Fitting an antibody to an acidic helical surface

The helix-turn-helix domain-containing protein from Priestia presents a site rich in glutamate and aspartate, interspersed with amides, nonpolar side chains and an arginine. Covering polar groups strips away their water, so a binder has to offer them new partners while fitting the oily patches nearby. The binder here is an antibody Fv. All structures and outcomes below are computed predictions, and none has been checked by measurement.

Target sequence: MTFEQMLKDALEEALAPIKRDIEELKSASSLSKYGPVLTVTELMDFLKIGRTKATELVSRPDFPVIRACGIKVPTHLLMEWIEQNTEWVQHNTKYFNQAVM

Starting Fv: VH: EVKLVESGGGLVKPGGSLKLSCAASGFTLSDYSMSWVRQTADKRLEWVASIDPGDFILYSGSVKGRFTISRDIARNILYLQMSSLRSEDTAMYYCARSHIRYRYFEYWGQGTLVTVSA VL: DVVVTQTPLSLPVSLGDQASISCRSSQSVKGIFGTNFLEWYLQKPGQSPKLLIYKASDRLSGVPDRFSGSGSGTDFTLKISRVEAEDLGVYYCFQRLQGSYTFGGGTKLEIK

The predicted pose of the binder on its target:
Amino acid sequence: MTFEQMLKDALEEALAPIKRDIEELKSASSLSKYGPVLTVTELMDFLKIGRTKATELVSRPDFPVIRACGIKVPTHLLMEWIEQNTEWVQHNTKYFNQAVM
Amino acid sequence: EVKLVESGGGLVKPGGSLKLSCAASGFTLSDYSMSWVRQTADKRLEWVASIDPGDFILYSGSVKGRFTISRDIARNILYLQMSSLRSEDTAMYYCARSHIRYRYFEYWGQGTLVTVSA
Amino acid sequence: DVVVTQTPLSLPVSLGDQASISCRSSQSVKGIFGTNFLEWYLQKPGQSPKLLIYKASDRLSGVPDRFSGSGSGTDFTLKISRVEAEDLGVYYCFQRLQGSYTFGGGTKLEIK
Repeated sequence: MTFEQMLKDALEEALAPIKRDIEELKSASSLSKYGPVLTVTELMDFLKIGRTKATELVSRPDFPVIRACGIKVPTHLLMEWIEQNTEWVQHNTKYFNQAVM
Repeated sequence: EVKLVESGGGLVKPGGSLKLSCAASGFTLSDYSMSWVRQTADKRLEWVASIDPGDFILYSGSVKGRFTISRDIARNILYLQMSSLRSEDTAMYYCARSHIRYRYFEYWGQGTLVTVSA
Repeated sequence: DVVVTQTPLSLPVSLGDQASISCRSSQSVKGIFGTNFLEWYLQKPGQSPKLLIYKASDRLSGVPDRFSGSGSGTDFTLKISRVEAEDLGVYYCFQRLQGSYTFGGGTKLEIK
């Protein structure tokens, strides 16, 4: 293990609060709790957002929804969306709001 | 057919302002993340700014506070308002549409040249 | 900001040779769920860049299978197993981690 690895570990430590918050999201919301798709109410619980933000989010054409029998959100596509939109998650969910202040 | 056409480039003095336009056709602009990407004479590419369907906006550090990305949804036009221009802002400016799911730059325009020179 | 370094800057090859281009990021481009937000573009003279590979290793539909991307975290490689004339141009890697997007400096693939 080298000095360069120690520097990489320090950078990972700086990101640790974000990783911890994501692990808490996975733990607190457990994928088994919701199954392979989410309702809007389950999305609200999973992301810790209110109905207004959830309604805005599922109305976006780039947000992964199925509209055949109401609005459903495939869980695996939601995870991909979260990774691509970490700053949105940071600004719009309770997981990160205190850190931004 | 997806088409992006940039315009509004030109010669401007340092400290000046310029507004670029990107006319989109073949798709609804507000359904996609849209970006400005610039290429300098040495062929280096730089991402400049992006706006998503929810109006969430990101800027590169090199332009934040000086440039404003916006769009006119009714006319299907993306804009880049540039202020406090510097010589290092000299580049070919491209408009790009991201893939709706994976966000890579799927379609690009032909570019519009901005030259900042005393 | 994340700095992305490509090597080499110029890569002269003979047709039919294998080509290998390296991309190193100053910070990990691996998302929290493991996706590598790394893309490869090819720009031919007089054209805008075109995507070849996204998520480090996923080829865009229509890109020949002689192109392959690999790597994770900070170190990435684009390989072209048998270079053809249509493959010549400038290759760019691009990292797309939320809030910071950076291109590499480019690698010119050219005939010896």

Antibody residues carry the prefix H: (heavy) or L: (light) and are numbered sequentially along each chain. Unprefixed residues belong to the target. Each design is compared with the parent sequence, the best one so far.

1. Asparagine goes in place of H:Leu58, which rests against Glu87, and phenylalanine in place of H:Ile100, which lies on Pro61 and Asp62. In this variant, the binder's predicted hold on the target is weaker, and the parent sequence stands. The complex cannot be modelled reliably, so contacts offer no explanation and neither mutation can be singled out.

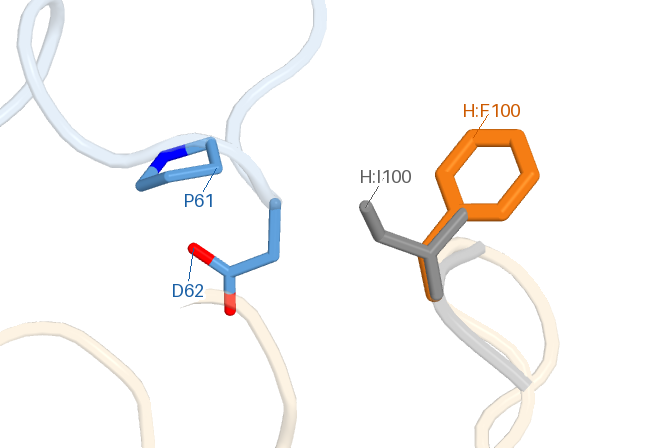
Phenylalanine in place of H:Ile100, overlaid on the parent's pose, with the old side chain gray, the new one orange, and target residues Pro61 and Asp62 blue. Here and below, any dashes link polar atoms that lie close in one sampled model; the text goes by what most predictions agree on, which may be fewer bonds.

2. Leucine goes in place of H:Tyr102, a CDR-H3 residue that grazes Glu80 and Gln84. The prediction is essentially no difference, so tyrosine stays. Leucine grazes the same residues, suggesting that the ring and hydroxyl contribute little here.

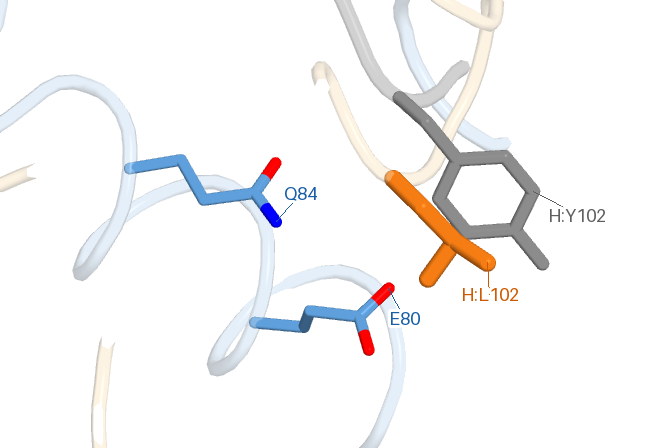
Leucine in place of H:Tyr102, with Glu80 and Gln84.

3. Asparagine goes in place of L:Thr35 in CDR-L1, which hydrogen-bonds to Glu83 through both backbone and side chain. The model estimates that binding hardly changes, and threonine is retained. Asparagine preserves these bonds and adds packing against Glu83, so one small hydrogen-bond donor seems able to replace another.

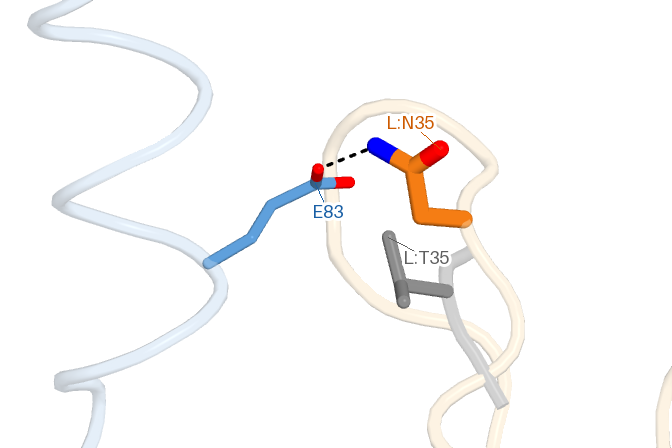
Asparagine in place of L:Thr35, with Glu83.

4. Alanine goes in place of L:Leu60, a CDR-L2 residue with no persistent contact with the target. The mutation strengthens predicted binding and enters the parent sequence. Alanine makes no lasting contact either, and L:Phe33 loses its packing against Ile82. The contacts do not explain this gain.

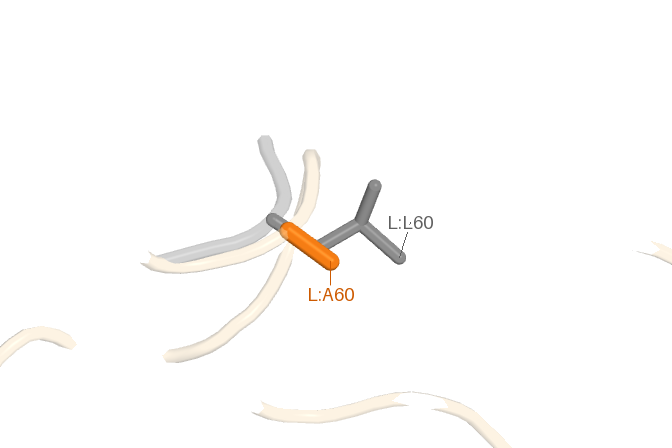
Alanine in place of L:Leu60, with the parent overlaid on the new pose and no target residue close enough to draw.

5. In CDR-L1, asparagine goes in place of L:Gly31, which brushes Glu83, and tyrosine in place of L:Phe37, which lies against Glu83 and Gln84. The modelled hold on the target is far weaker, and both mutations are dropped. The new residues keep those contacts, and H:Arg101 gains a backbone hydrogen bond with Gln84, but the backbones of L:Ile32, L:Phe33 and L:Gly34 all release Glu83. Either mutation might distort the loop that cradles this carboxylate.

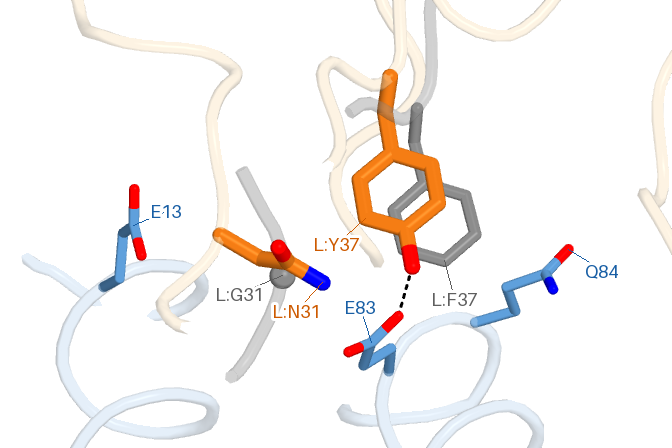
Tyrosine in place of L:Phe37 and asparagine in place of L:Gly31, with Glu13, Glu83 and Gln84.

6. Leucine goes in place of H:Gly54 in CDR-H2, which just reaches Arg60. Predicted binding is much worse, so glycine stays. Leucine settles against Arg60, L:Phe33 regains Ile82, and L:Lys55 pairs with Glu80. However, H:Phe56 leaves Trp88, H:Leu58 leaves Glu87, and H:Arg101 loses its salt bridge to Glu80. The added bulk probably shifts the heavy chain off its other partners.

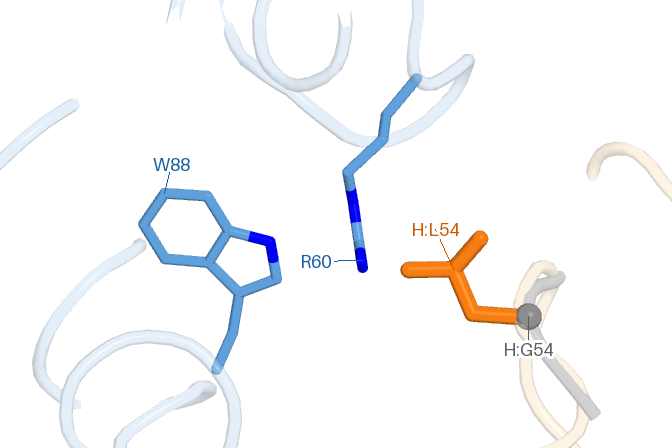
Leucine in place of H:Gly54, with Arg60 and Trp88 and the parent overlaid on the new pose.

7. Asparagine goes in place of both H:Arg103, which leans on Gln84 and hydrogen-bonds to Asn85, and L:Gly31, at the edge of Glu83. The model estimates greatly diminished binding, and the parent sequence stands. No dependable structure emerges. Losing arginine's reach may matter, but the light-chain mutation also appears in design 5, so it too is suspect.

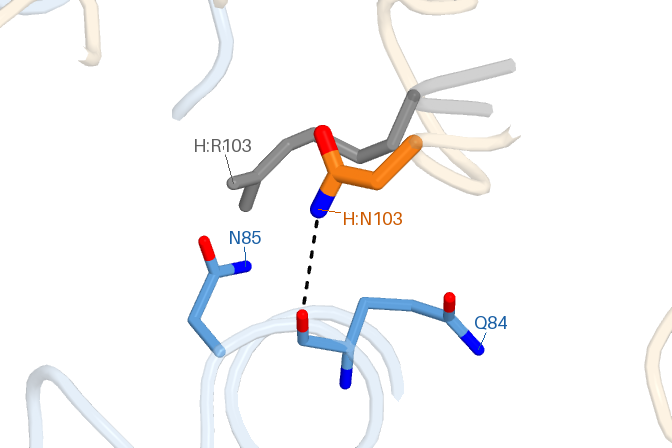
Asparagine in place of H:Arg103, with Gln84 and Asn85.

8. Phenylalanine in place of H:Ile100, which contacts Pro61 and Asp62, now comes alone. It weakens predicted binding and is discarded. The ring keeps Asp62 but loses Pro61, while H:Arg103 gains a salt bridge to Asp62. A large, flat side chain apparently fits poorly here, which may also contribute to the result of design 1.

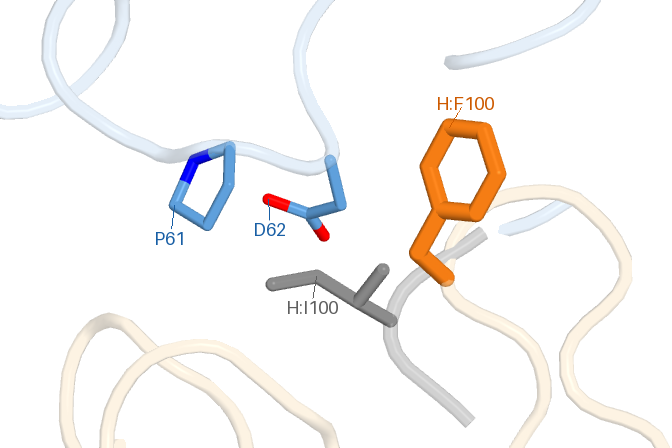
Phenylalanine in place of H:Ile100, with Pro61 and Asp62.

9. Lysine goes in place of H:Gly54, which skims Arg60, and leucine in place of L:Phe37, which covers Glu83 and Gln84. This variant's computed hold is stronger, and both mutations join the parent sequence. Lysine lies against Arg60 despite their like charges, while leucine only grazes Glu83 and Gln84. H:Pro53 picks up Pro61, L:Phe33 regains Ile82, and L:Gln98 hydrogen-bonds to Gln90, although H:Arg101 loses its bridge to Glu80. The smaller leucine may let neighbouring loops settle, but this design cannot apportion credit.

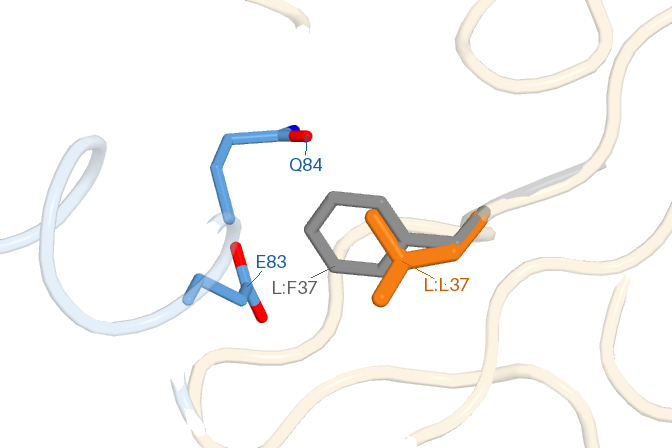
Leucine in place of L:Phe37, with Glu83 and Gln84 and the parent overlaid on the new pose.

10. Alanine goes in place of H:Phe56, which nestles against Glu87, Trp88 and His91, and arginine in place of H:Ile100, now resting on Asp62. The prediction is far worse binding, and neither is kept. Alanine has no stable contact, whereas arginine touches Pro61 and Asp62 and hydrogen-bonds to the Pro61 backbone. Among other shifts, L:Gln98 releases Gln90 and L:Tyr101 leaves Glu87. Losing the aromatic packing is a plausible cause, though arginine may share responsibility.

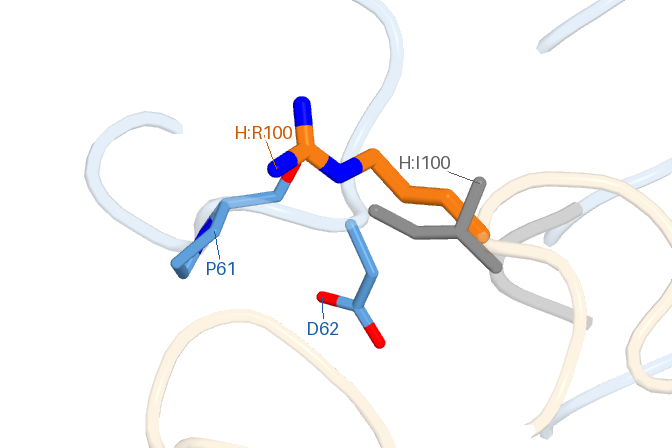
Arginine in place of H:Ile100, with Pro61 and Asp62.

11. Arginine goes in place of H:Ser30 in CDR-H1, which brushes Pro61, and phenylalanine in place of H:Leu58, which meets Glu87. The model estimates diminished binding, so the parent sequence stands. Both larger side chains merely repeat the old contacts. H:Arg101 recovers its bridge to Glu80 and L:Gln98 leaves Glu87, an exchange that does not clearly explain the loss.

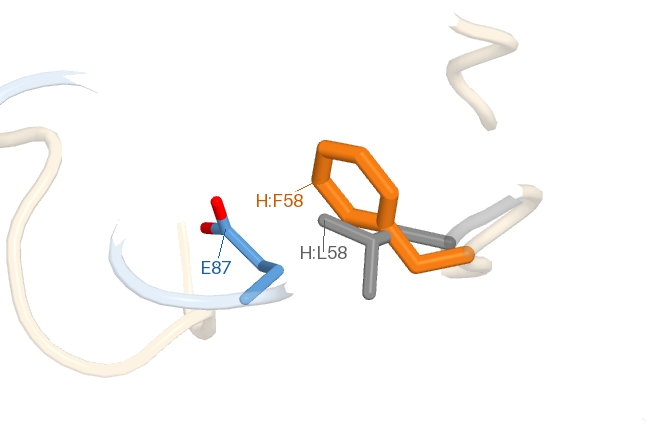
Phenylalanine in place of H:Leu58, with Glu87 and the parent overlaid on the new pose.

12. Leucine goes in place of L:Ile32, which touches Leu25 and bonds to Glu83 through its backbone. This leaves predicted binding about the same and is not carried forward. The backbone bond survives but the Leu25 contact disappears, suggesting that it is dispensable. Again H:Arg101 regains Glu80 as L:Gln98 leaves Glu87.

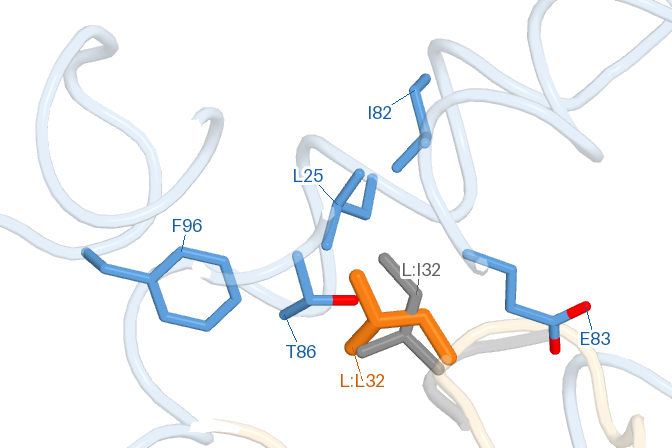
Leucine in place of L:Ile32, with Leu25, Glu83 and Phe96 and the parent overlaid on the new pose.

13. Asparagine goes in place of H:Ile100, which sits on Asp62, and proline in place of L:Ile32, the partner of Leu25 and Glu83. The binder's expected hold is stronger, and this becomes the parent sequence. Asparagine stays against Asp62. Proline, lacking an amide hydrogen, gives up the backbone bond but fits against Glu83 and Phe96. H:Arg101 bridges to Glu80 again, while L:Gln98 loses Glu87 and Gln90. Proline may stiffen the loop in a useful shape, or asparagine may better suit its charged neighbour; their effects are not separated.

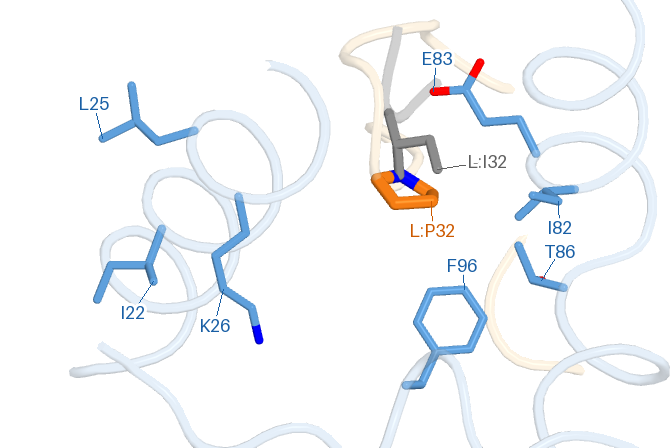
Proline in place of L:Ile32, with target residues including Leu25, Glu83 and Phe96.

14. In CDR-L3, aspartate goes in place of L:Leu97, which skims Thr86 and Glu87, and lysine in place of L:Gly99, whose backbone bonds to Glu87. The computed verdict is no real difference, and neither is retained. Aspartate only brushes Thr86, and lysine grazes Glu87 without the backbone bond or a salt bridge. New packing of H:Arg101 against Glu80 may offset the lost bond.

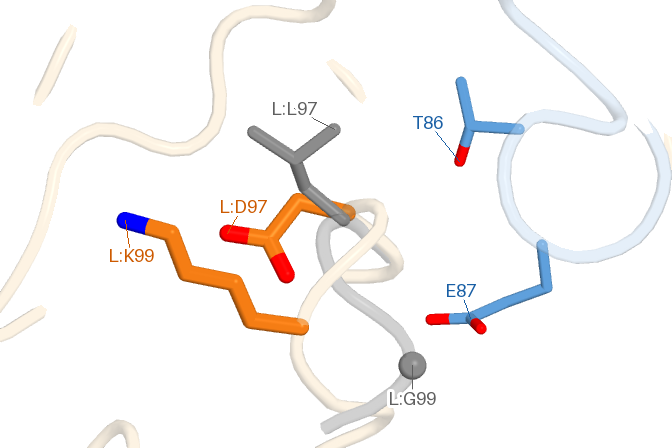
Lysine in place of L:Gly99 and aspartate in place of L:Leu97, with Thr86 and Glu87.

15. Proline goes in place of both L:Gly31, which lightly touches Glu24 and Glu83, and L:Arg96, which hydrogen-bonds to Gln84. The model estimates reduced binding, and the parent sequence stands. L:Pro31 presses against Glu83, while L:Pro96 has no lasting partner. Despite gains elsewhere, including a bridge from L:Lys55 to Glu80, L:Pro32 loses Phe96, L:Phe33 loses Ile82, and L:Gly34 releases Glu83. A distorted CDR-L1, the missing Gln84 bond, or both could be responsible.

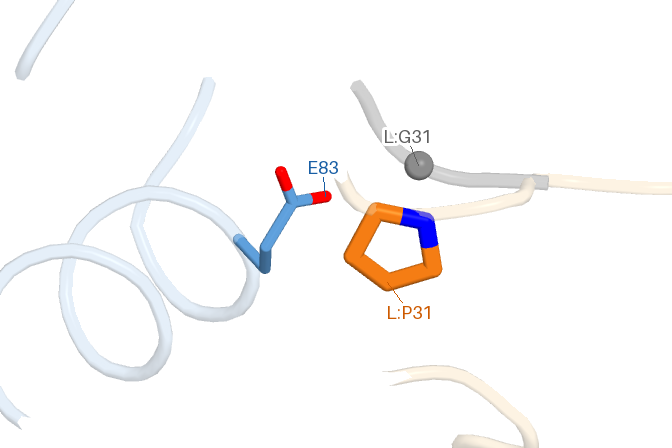
Proline in place of L:Gly31, with Glu83.

16. Glycine returns in place of H:Lys54, which lies against Arg60. The mutation strengthens predicted binding and is kept. Glycine only grazes Arg60, H:Pro53 leaves Pro61, and H:Arg101 adds packing against Glu80. Relief of charge repulsion may help, but neutral leucine also fares badly here, so bulk or backbone shape is the likelier common cause. The gain in design 9 therefore probably comes from L:Leu37, although the surrounding sequence differs.

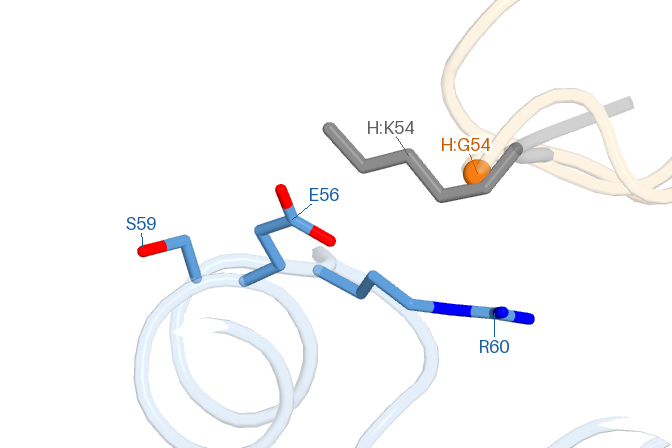
Glycine in place of H:Lys54, with Glu56, Ser59 and Arg60.

Design 16 is the best overall, with a confidently modelled interface and predicted binding far better than at the start. It carries asparagine in place of H:Ile100, proline in place of L:Ile32, leucine in place of L:Phe37, and alanine in place of L:Leu60.

Final Fv: VH: EVKLVESGGGLVKPGGSLKLSCAASGFTLSDYSMSWVRQTADKRLEWVASIDPGDFILYSGSVKGRFTISRDIARNILYLQMSSLRSEDTAMYYCARSHNRYRYFEYWGQGTLVTVSA VL: DVVVTQTPLSLPVSLGDQASISCRSSQSVKGPFGTNLLEWYLQKPGQSPKLLIYKASDRASGVPDRFSGSGSGTDFTLKISRVEAEDLGVYYCFQRLQGSYTFGGGTKLEIK

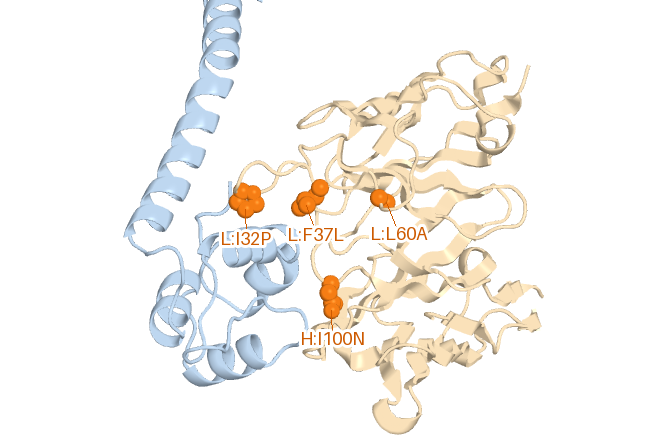
The final complex, with the target pale blue, the binder pale orange, and side chains that differ from the start as orange spheres.

On the light chain, the predictions favor a CDR-L1 that cradles Glu83 with the backbones of L:Phe33, L:Gly34 and L:Thr35, the last interchangeable with asparagine. Nonpolar rings flank this cradle: L:Pro32 meets Phe96, and L:Phe33 covers Met79, Ile82 and Tyr95. Leucine appears preferable at L:37, and alanine at L:60 helps for reasons unclear.

On the heavy chain, the favored interface pairs H:Asp52 with Arg60, H:Arg101 with Glu80, and H:Arg103 with Asp62. It keeps an aromatic H:Phe56 against Trp88 and His91, glycine at H:54, and a modest side chain such as asparagine at H:100.

The predictions argue most directly against bulk at H:54 and phenylalanine at H:100. Replacing L:Gly31, L:Arg96, H:Phe56, H:Leu58 or H:Arg103 also looks risky, though that evidence comes only from paired mutations.